# Designing a minibinder for a cysteine rich repeat-containing protein from Desulfobulbales

Target sequence: MKKNTLFALATILFLVPSVFASESPAEQEIKAALDRFGEGCQAELNSYCKDVTPGENRILACLYAFSDKLSPRCEMALYDSIGQLNRTVTNLAYTTHECDADLTNNCSNIQPGEGRLLECLKKNKTNVSKRCLDALKDVGWVK

Starting binder: MTEEEQRRMIRFMFKFLAVLEESLEKGKSLVEMLEAMIGIFKEFPPEDDPQVRPFMQTLEEIKEFLKKQ

Predicted complex (target, then binder):
């Protein structure tokens, strides 16, 4: 897979874990929100933060240092990324509430993380309630 | 929103994103990530914003549910 120059700059802002572990849909949404923020602030990254070494929040710290000079597009991207994170948290609350019994009954030996609970629910679809499956479909985490 | 409230909100948003980025970089668990997010609200509480308190309460509920799992 070949990344273009635009993605390379955005990836430099936000470190992406290797492919050794699967990611939950919630983690994927969080990463996407961070990437969208970087894309919306590309002008600022090129103008103020081009020589900053990625990692350890250094690029975010650089953008914050210039927060009084962010363009309307970059500010909107900041607000949009926070809005996406709020939706992700809300979707986690909704699905965990609707799937509580199904997780207890079918997935009690599964540790949270790396999408393991969702994969367990998907493997046990025939024993998982319609209420739970409908919630997962509502938030777009299951087809 | 006053200019001071806007600066406080922007600072809060950047701290929130930084915590999430660090959590992803270090491979922290979802529970650890939720704990870190809750900590930001306690350290840098926005003024009594009606949107912030329900969000923090939601984070606490998810965290407690996952700890019991």
């Amino acid at each position: 897979m070949k990344k273009n120059t635009l993605f390379a700059l955005a990836t430099i802002l936000f470190l992406v874990p290797s492919v050794f572990a699967s990611e939950s849909p919630a983690e994927q949404e969080i990463k996407a929100a961070l990437d969208r923020f970087g894309e919306g602030c590309q002008a600022e990254l090129n103008s103020y933060c081009k020589d900053v070494t990625p990692g350890e929040n250094r690029i975010l710290a650089c953008l914050y240092a210039f927060s009084d000079k962010l363009s309307p597009r970059c500010e909107m991207a900041l607000y949009d990324s926070i809005g996406q994170l709020n939706r992700t948290v809300t979707n986690l609350a909704y699905t965990t509430h609707e799937c509580d019994a199904d997780l207890t009954n079918n997935c009690s030996n599964i540790q949270p993380g790396e999408g393991r609970l969702l994969e367990c629910l998907k493997k046990n679809k025939t024993n998982v309630s319609k209420r739970c499956l409908d919630a997962l479909k509502d938030v777009g985490w299951v087809k | 929103m006053t200019e001071e409230e806007q600066r406080r909100m922007i600072r809060f948003m950047f701290k929130f994103l930084a915590v999430l980025e660090e959590s992803l970089e270090k491979g922290k668990s979802l529970v650890e990530m939720l704990e870190a997010m809750i900590g930001i609200f306690k350290e840098f509480p926005p003024e009594d914003d009606p949107q912030v308190r329900p969000f923090m309460q939601t984070l606490e509920e998810i965290k407690e549910f996952l700890k019991k799992q």

Every structure and binding change described here is a computer prediction, not a measurement.

## Helices 1 and 3 of the binder

Mutant 1. Binder Leu24 rests on target Ile30 and Lys31, binder Glu25 grazes target Gly55 and Glu56, and binder Leu66 meets target Pro112. What does Leu24→Ala + Glu25→Ile + Leu66→Trp do?

Result: The mutant is expected to be a much weaker binder than its parent, the starting design, which is kept. No reliable pose emerges, and the three substitutions cannot be judged separately.

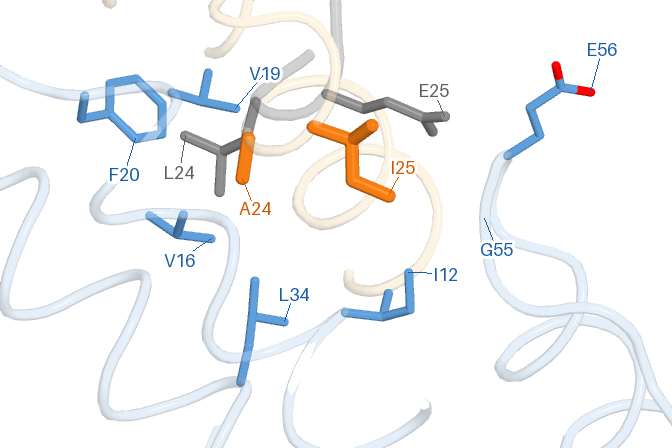
Leu24→Ala and Glu25→Ile near target Leu34, Gly55 and Glu56, with old side chains in gray, new ones in orange and target residues in blue. In every panel, a dashed line is a polar contact in that particular model; the text follows the consensus of the predictions, so the two can differ.

Mutant 2. Binder Phe14 sits among target Phe37, Leu63, Tyr64, Leu70 and Leu78. Binder Ile10 skims target Ser67, Glu75, Leu78 and Tyr79, while binder Ile62 contacts target Leu92 and Ala93. How does Ile10→Met + Phe14→Leu + Ile62→Tyr fare?

Result: Much weaker binding is predicted, so the parent stays. The binder finds no convincing placement. Leucine may underfill the ring's pocket, or tyrosine may crowd position 62.

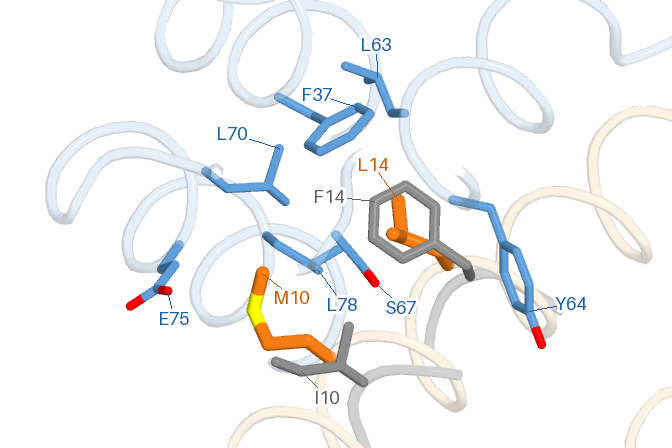
Phe14→Leu and Ile10→Met beside target Phe37, Tyr64 and Leu78.

Mutant 3. What happens with Phe14→Gly alone, at that same cluster around target Phe37 and Tyr64?

Result: This too is expected to be a far weaker binder and is dropped. Its pose is uncertain. Glycine removes the ring and favors helices poorly, so lost hydrophobic packing and a looser helix are both plausible causes.

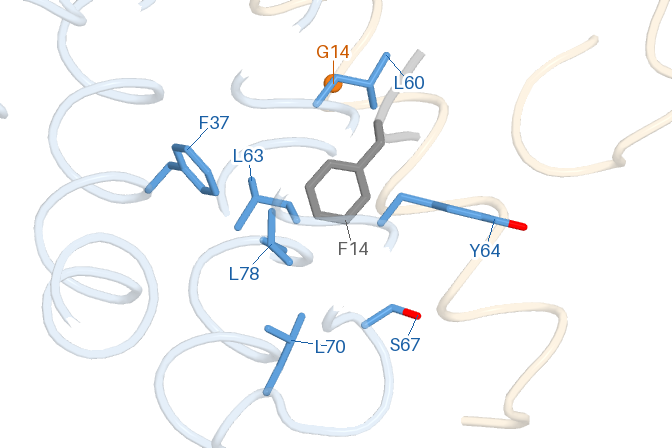
Phe14→Gly amid target Phe37, Leu63, Tyr64 and Leu70.

## The Asn57 region of the target and the binder's tail

Mutant 4. Binder Glu21 lies against target Leu34 and Leu60 and hydrogen-bonds to target Asn57. What is the effect of Glu21→Phe?

Result: A weaker binder is expected, and the parent stands. The ring reaches target Phe14, Leu34, Phe37 and Leu60, but the Asn57 bond goes. Binder Leu17 also loses target Leu34, and binder Gln69 its bond to target Cys107. Added hydrophobic contact apparently cannot replace what glutamate supplies.

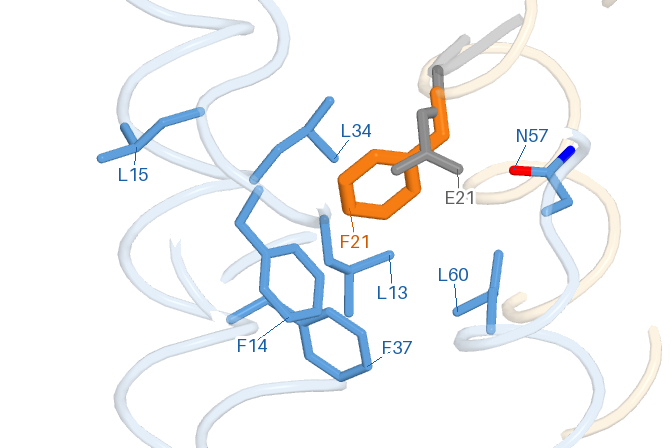
Glu21→Phe near target Leu34, Phe37, Asn57 and Leu60.

Mutant 5. Binder Gln69, at the tail, hydrogen-bonds to the backbone of target Cys107 and touches target Pro112 and Leu117. How does Gln69→His compare?

Result: Predicted binding is essentially unchanged, and the substitution is not adopted. Histidine instead bonds to target Asp100 and leans on Leu103 and Thr104, seemingly an even trade.

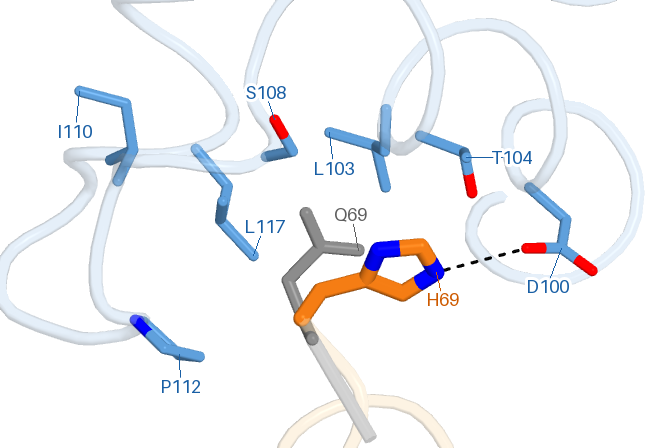
Gln69→His among target Asp100, Leu103, Thr104 and Pro112.

Mutant 6. Binder Ala18, in helix 1, makes a backbone hydrogen bond to target Asn57. What comes of Ala18→Met?

Result: The mutant is expected to be a stronger binder and becomes the parent. Methionine keeps the bond and packs against target Asn57, Leu60 and Ala61, probably covering surface that alanine is too short to reach. Binder Leu24 gains target Glu27, while binder Gln69 loses its Cys107 bond.

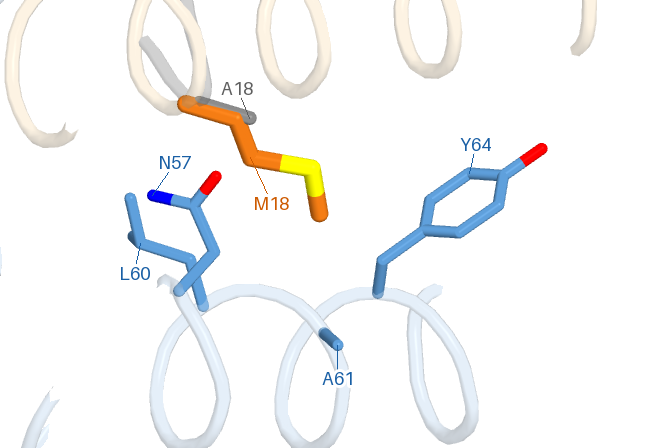
Ala18→Met beside target Asn57, Leu60, Ala61 and Tyr64.

## The middle of helix 1 and other binder contacts

Mutant 7. Binder Leu17 nestles against target Leu34, Phe37 and Ile82. What does Leu17→Gln do?

Result: Predicted binding falls sharply, so the Met18 parent remains. Glutamine bonds to target Ser81 but gives up Ile82, and binder Glu21 loses both target Leu34 and its Asn57 bond. One new hydrogen bond probably cannot repay burying an amide among hydrophobic side chains.

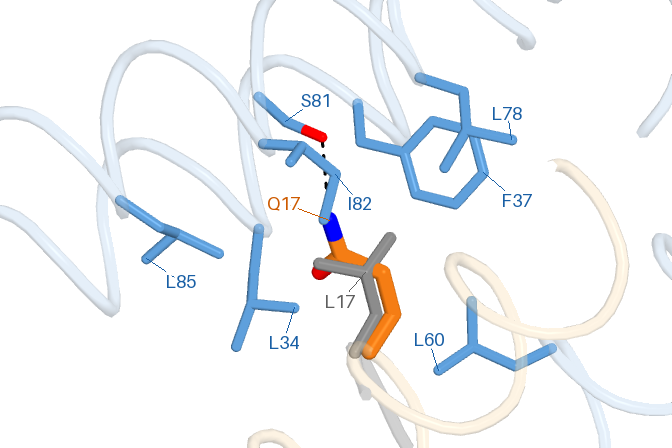
Leu17→Gln amid target Leu34, Phe37, Ser81 and Ile82.

Mutant 8. With binder Glu21 contacting target Leu34, Asn57 and Leu60, what follows from the shorter acid in Glu21→Asp?

Result: The mutant is expected to bind about as well as the parent, which is retained. Aspartate preserves all three contacts, hydrogen bond included, suggesting that either length of acid fits.

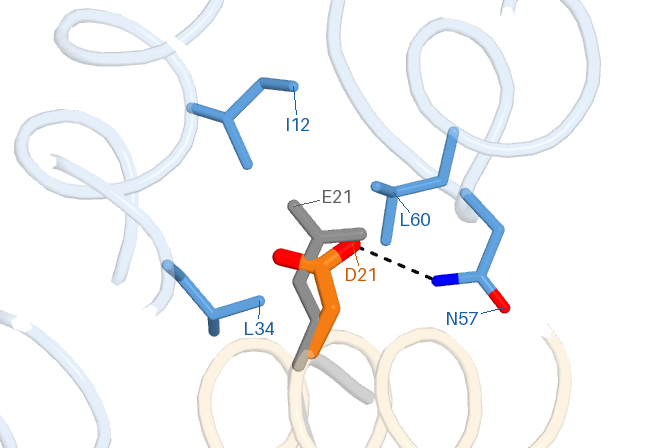
Glu21→Asp next to target Leu34, Asn57 and Leu60.

Mutant 9. Besides Glu21 at target Asn57, the parent has Thr58 on target Val89 and Gln69 on target Pro112. How does Glu21→Leu + Thr58→Asp + Gln69→Glu fare?

Result: A much weaker binder is expected, and all three are discarded. Leu21 keeps target Leu34 and Leu60 but cannot bond to Asn57, Asp58 makes no lasting contact, and Glu69 brings negative charge close to target Asp100. Any of these could contribute.

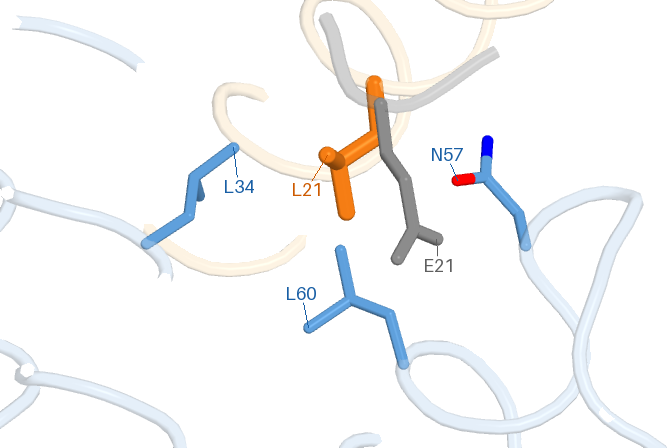
Glu21→Leu facing target Leu34, Asn57 and Leu60.

Mutant 10. Binder Phe16 touches target Leu85, binder Leu17 meets target Leu34, Phe37 and Ile82, and binder Leu24 meets target Glu27, Ile30 and Lys31. What about Phe16→Leu + Leu17→Arg + Leu24→Ile?

Result: The parent is kept, as this is expected to be a far weaker binder. No dependable complex is modelled. A charge at hydrophobic position 17 is a suspect, though this mutant does not isolate it.

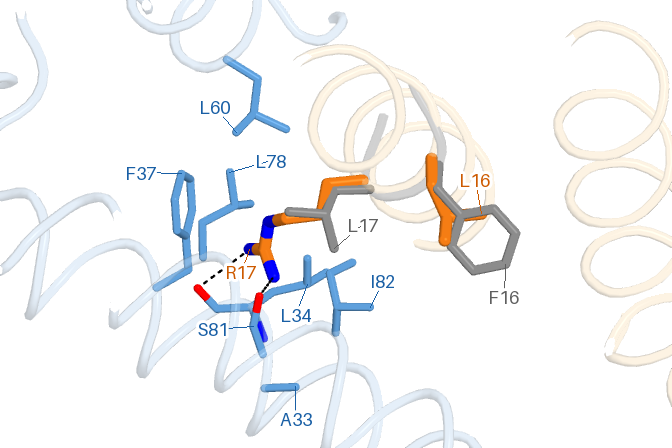
Leu17→Arg and Phe16→Leu near target Leu34, Phe37 and Ile82.

Mutant 11. Tyrosine offers both a ring and a hydroxyl. What does Glu21→Tyr do where the binder's acid bonds to target Asn57?

Result: Weaker binding is predicted, and Glu21 stays. Tyrosine packs against target Leu34, Asn57 and Leu60 without a hydrogen bond. As with phenylalanine, a ring seems a poor replacement for the acid.

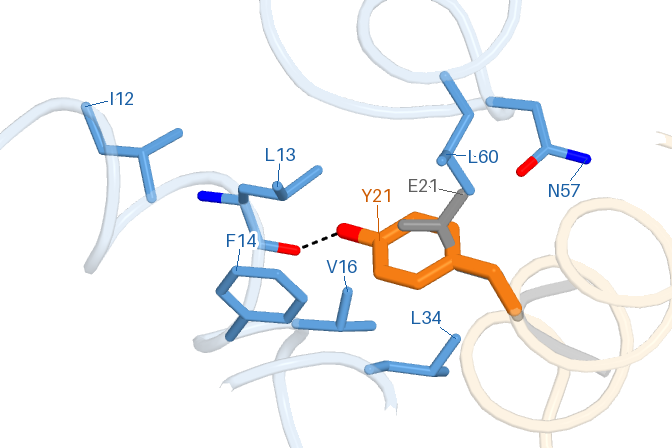
Glu21→Tyr alongside target Leu34, Asn57 and Leu60.

Mutant 12. Threonine is small, polar and neutral. How does Glu21→Thr compare at the same site by target Leu34, Asn57 and Leu60?

Result: It is expected to be a much weaker binder and is set aside. Threonine retains all three contacts, even the hydrogen bond, although binder Leu24 loses target Glu27 and Ile30. The bond alone therefore cannot explain this position. Since only aspartate matches glutamate, the negative charge may matter.

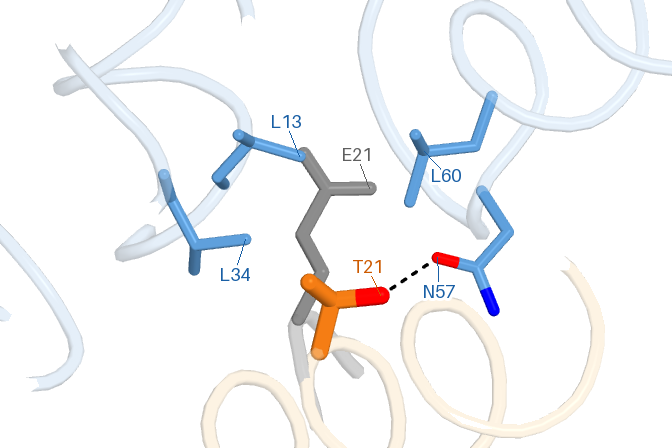
Glu21→Thr close to target Leu34, Asn57 and Leu60.

Mutant 13. Binder Ile10 only brushes target Ser67 and Glu75. What does Ile10→Met do by itself?

Result: Predicted binding hardly moves, so the parent keeps Ile10. Methionine reaches target Leu78 to no evident benefit. This points toward the other two substitutions in mutant 2, although that had a different parent.

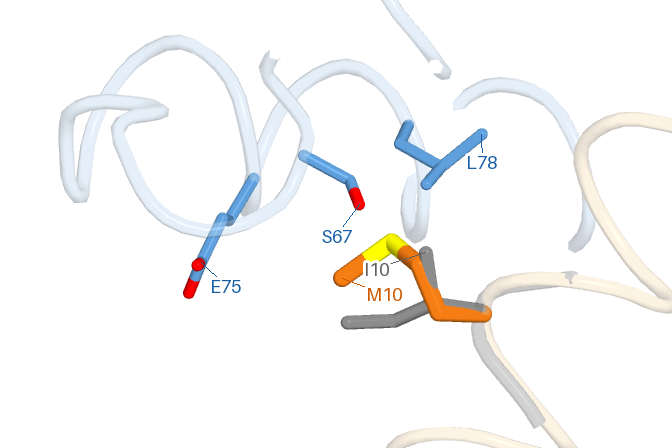
Ile10→Met near target Ser67, Glu75 and Leu78.

Mutant 14. What happens when Leu17→Ala shortens the binder side chain lying against target Leu34, Phe37 and Ile82?

Result: The expected outcome is a weaker binder, which is not carried forward. Alanine only grazes its neighbors, and the pose shifts: binder Phe55 and Leu59 leave target Val89, and binder Leu20 moves from target Ile30 to Val89. Leucine's bulk probably helps hold the binder in register.

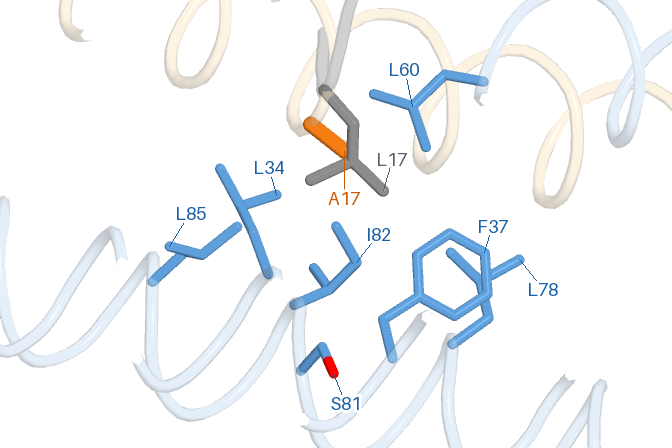
Leu17→Ala surrounded by target Leu34, Phe37, Ile82 and Leu85.

Mutant 15. Binder Glu22 makes only glancing contact with target Asn57. What is the effect of Glu22→Gln?

Result: Binding is predicted to stay about level, and the parent is unchanged. Glutamine is just as peripheral, so this charge appears dispensable, unlike the one at position 21.

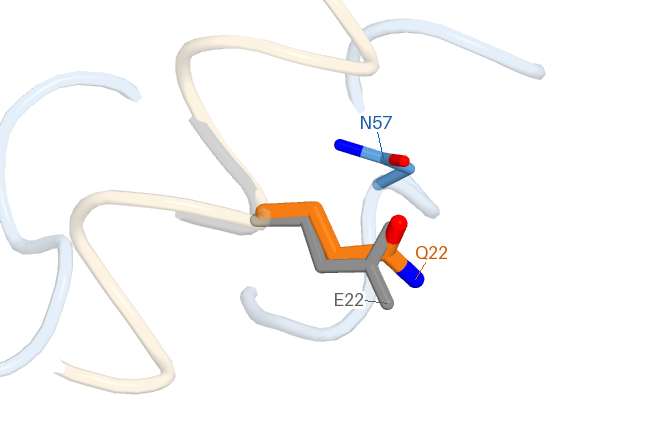
Glu22→Gln near target Asn57.

Mutant 16. How does Leu17→Arg fare alone, in the binder position facing target Leu34, Phe37 and Ile82?

Result: A far weaker binder is expected, so Leu17 remains. The model cannot place it with confidence, probably because burying a large, charged group here is costly. This substitution would suffice to account for mutant 10.

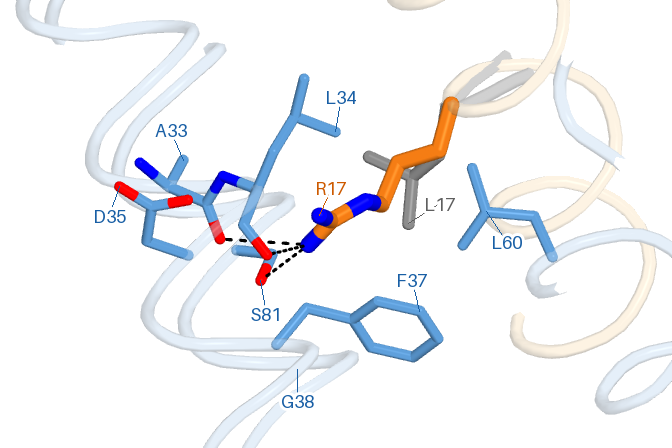
Leu17→Arg among target Leu34, Phe37 and Leu60.

## Helix 3 and the edges of the interface

Mutant 17. Binder Met56, in helix 3, has no consistent contact with the target. What does Met56→Leu do?

Result: This mutant is expected to be a stronger binder and takes over as parent. Leucine does not engage the target either, though binder Gln69 regains target Leu117 and its bond to the Cys107 backbone. Those contacts also return in mutants 8 and 11 without a predicted gain, so they do not explain the result. Better packing within the binder is one possibility.

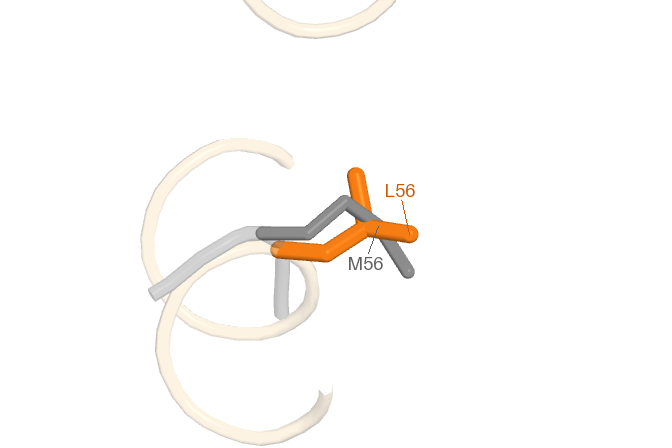
Met56→Leu, with no target residue close enough to be drawn.

Mutant 18. What comes of Glu22→Ala, which trims the binder side chain skimming target Asn57?

Result: No real change in binding is predicted, and the parent keeps Glu22. Alanine also just skims Asn57, again suggesting that this side chain contributes little.

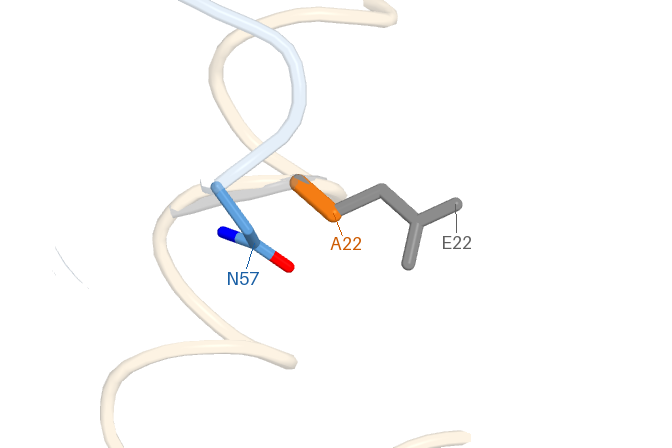
Glu22→Ala beside target Asn57.

Mutant 19. Binder Phe16 now touches target Ile82 and Leu85, binder Ile62 meets target Val89, Leu92 and Ala93, and binder Gln69 contacts target Cys107, Pro112 and Leu117. How does Phe16→Leu + Ile62→Val + Gln69→His compare?

Result: A stronger binder is expected, and all three substitutions are kept. Leu16 retains target Ile82, Val62 retains target Leu92 and Ala93, and His69 bonds to target Asp100. Binder Met18, Met33 and Phe55 gain target Tyr64, Glu27 and Leu85, respectively, while binder Leu24 and Leu66 lose target Ile30 and Pro112. Smaller side chains may let the helices settle differently, but no single substitution can be credited; His69 alone makes little difference in mutant 5.

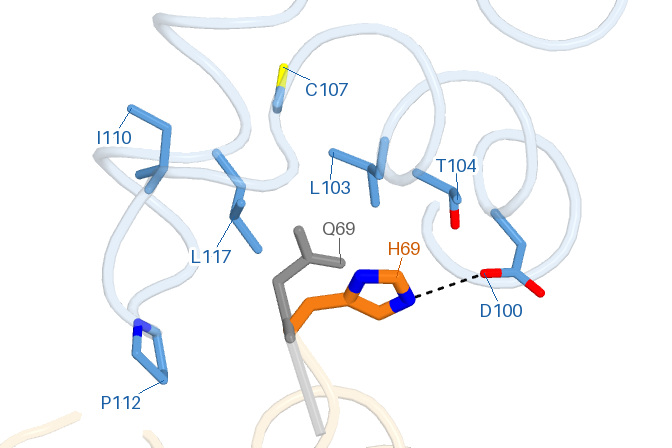
Gln69→His near target Asp100, Leu103, Cys107 and Pro112.

## What the target wants from a binder

The best design is mutant 19, carrying Phe16→Leu + Ala18→Met + Met56→Leu + Ile62→Val + Gln69→His. It has a confidently modelled interface and is expected to be a much stronger binder than the starting design.

Its sequence: MTEEEQRRMIRFMFKLLMVLEESLEKGKSLVEMLEAMIGIFKEFPPEDDPQVRPFLQTLEEVKEFLKKH

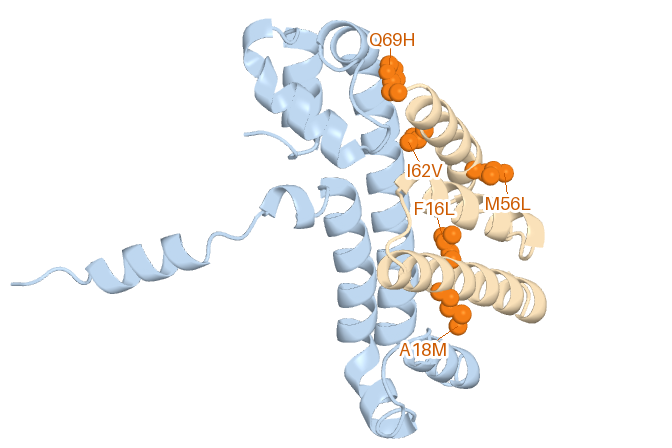
The final complex, with the target pale blue, the binder pale orange and side chains that differ from the start as orange spheres.

The predictions favor a hydrophobic face on binder helix 1: phenylalanine at 14 against target Phe37, Leu63 and Tyr64, leucine at 17 against target Leu34, Phe37 and Ile82, and methionine at 18 over target Leu60 and Ala61. Beside these, they favor glutamate or aspartate at 21, bonded to target Asn57.

On helix 3, binder Phe55, Thr58, Leu59, Val62 and Phe65 cover the target from Leu85 to Leu103, though none is tested singly. Leucine is preferred to methionine at binder position 56, away from the target. Positions 10 and 22 tolerate the substitutions tried, and 69 accepts glutamine or histidine.

The predictions argue against glycine at 14, a small, polar or charged residue at 17, and a neutral one at 21. An acid at 69, near target Asp100, is also suspect, although it appears only in combination.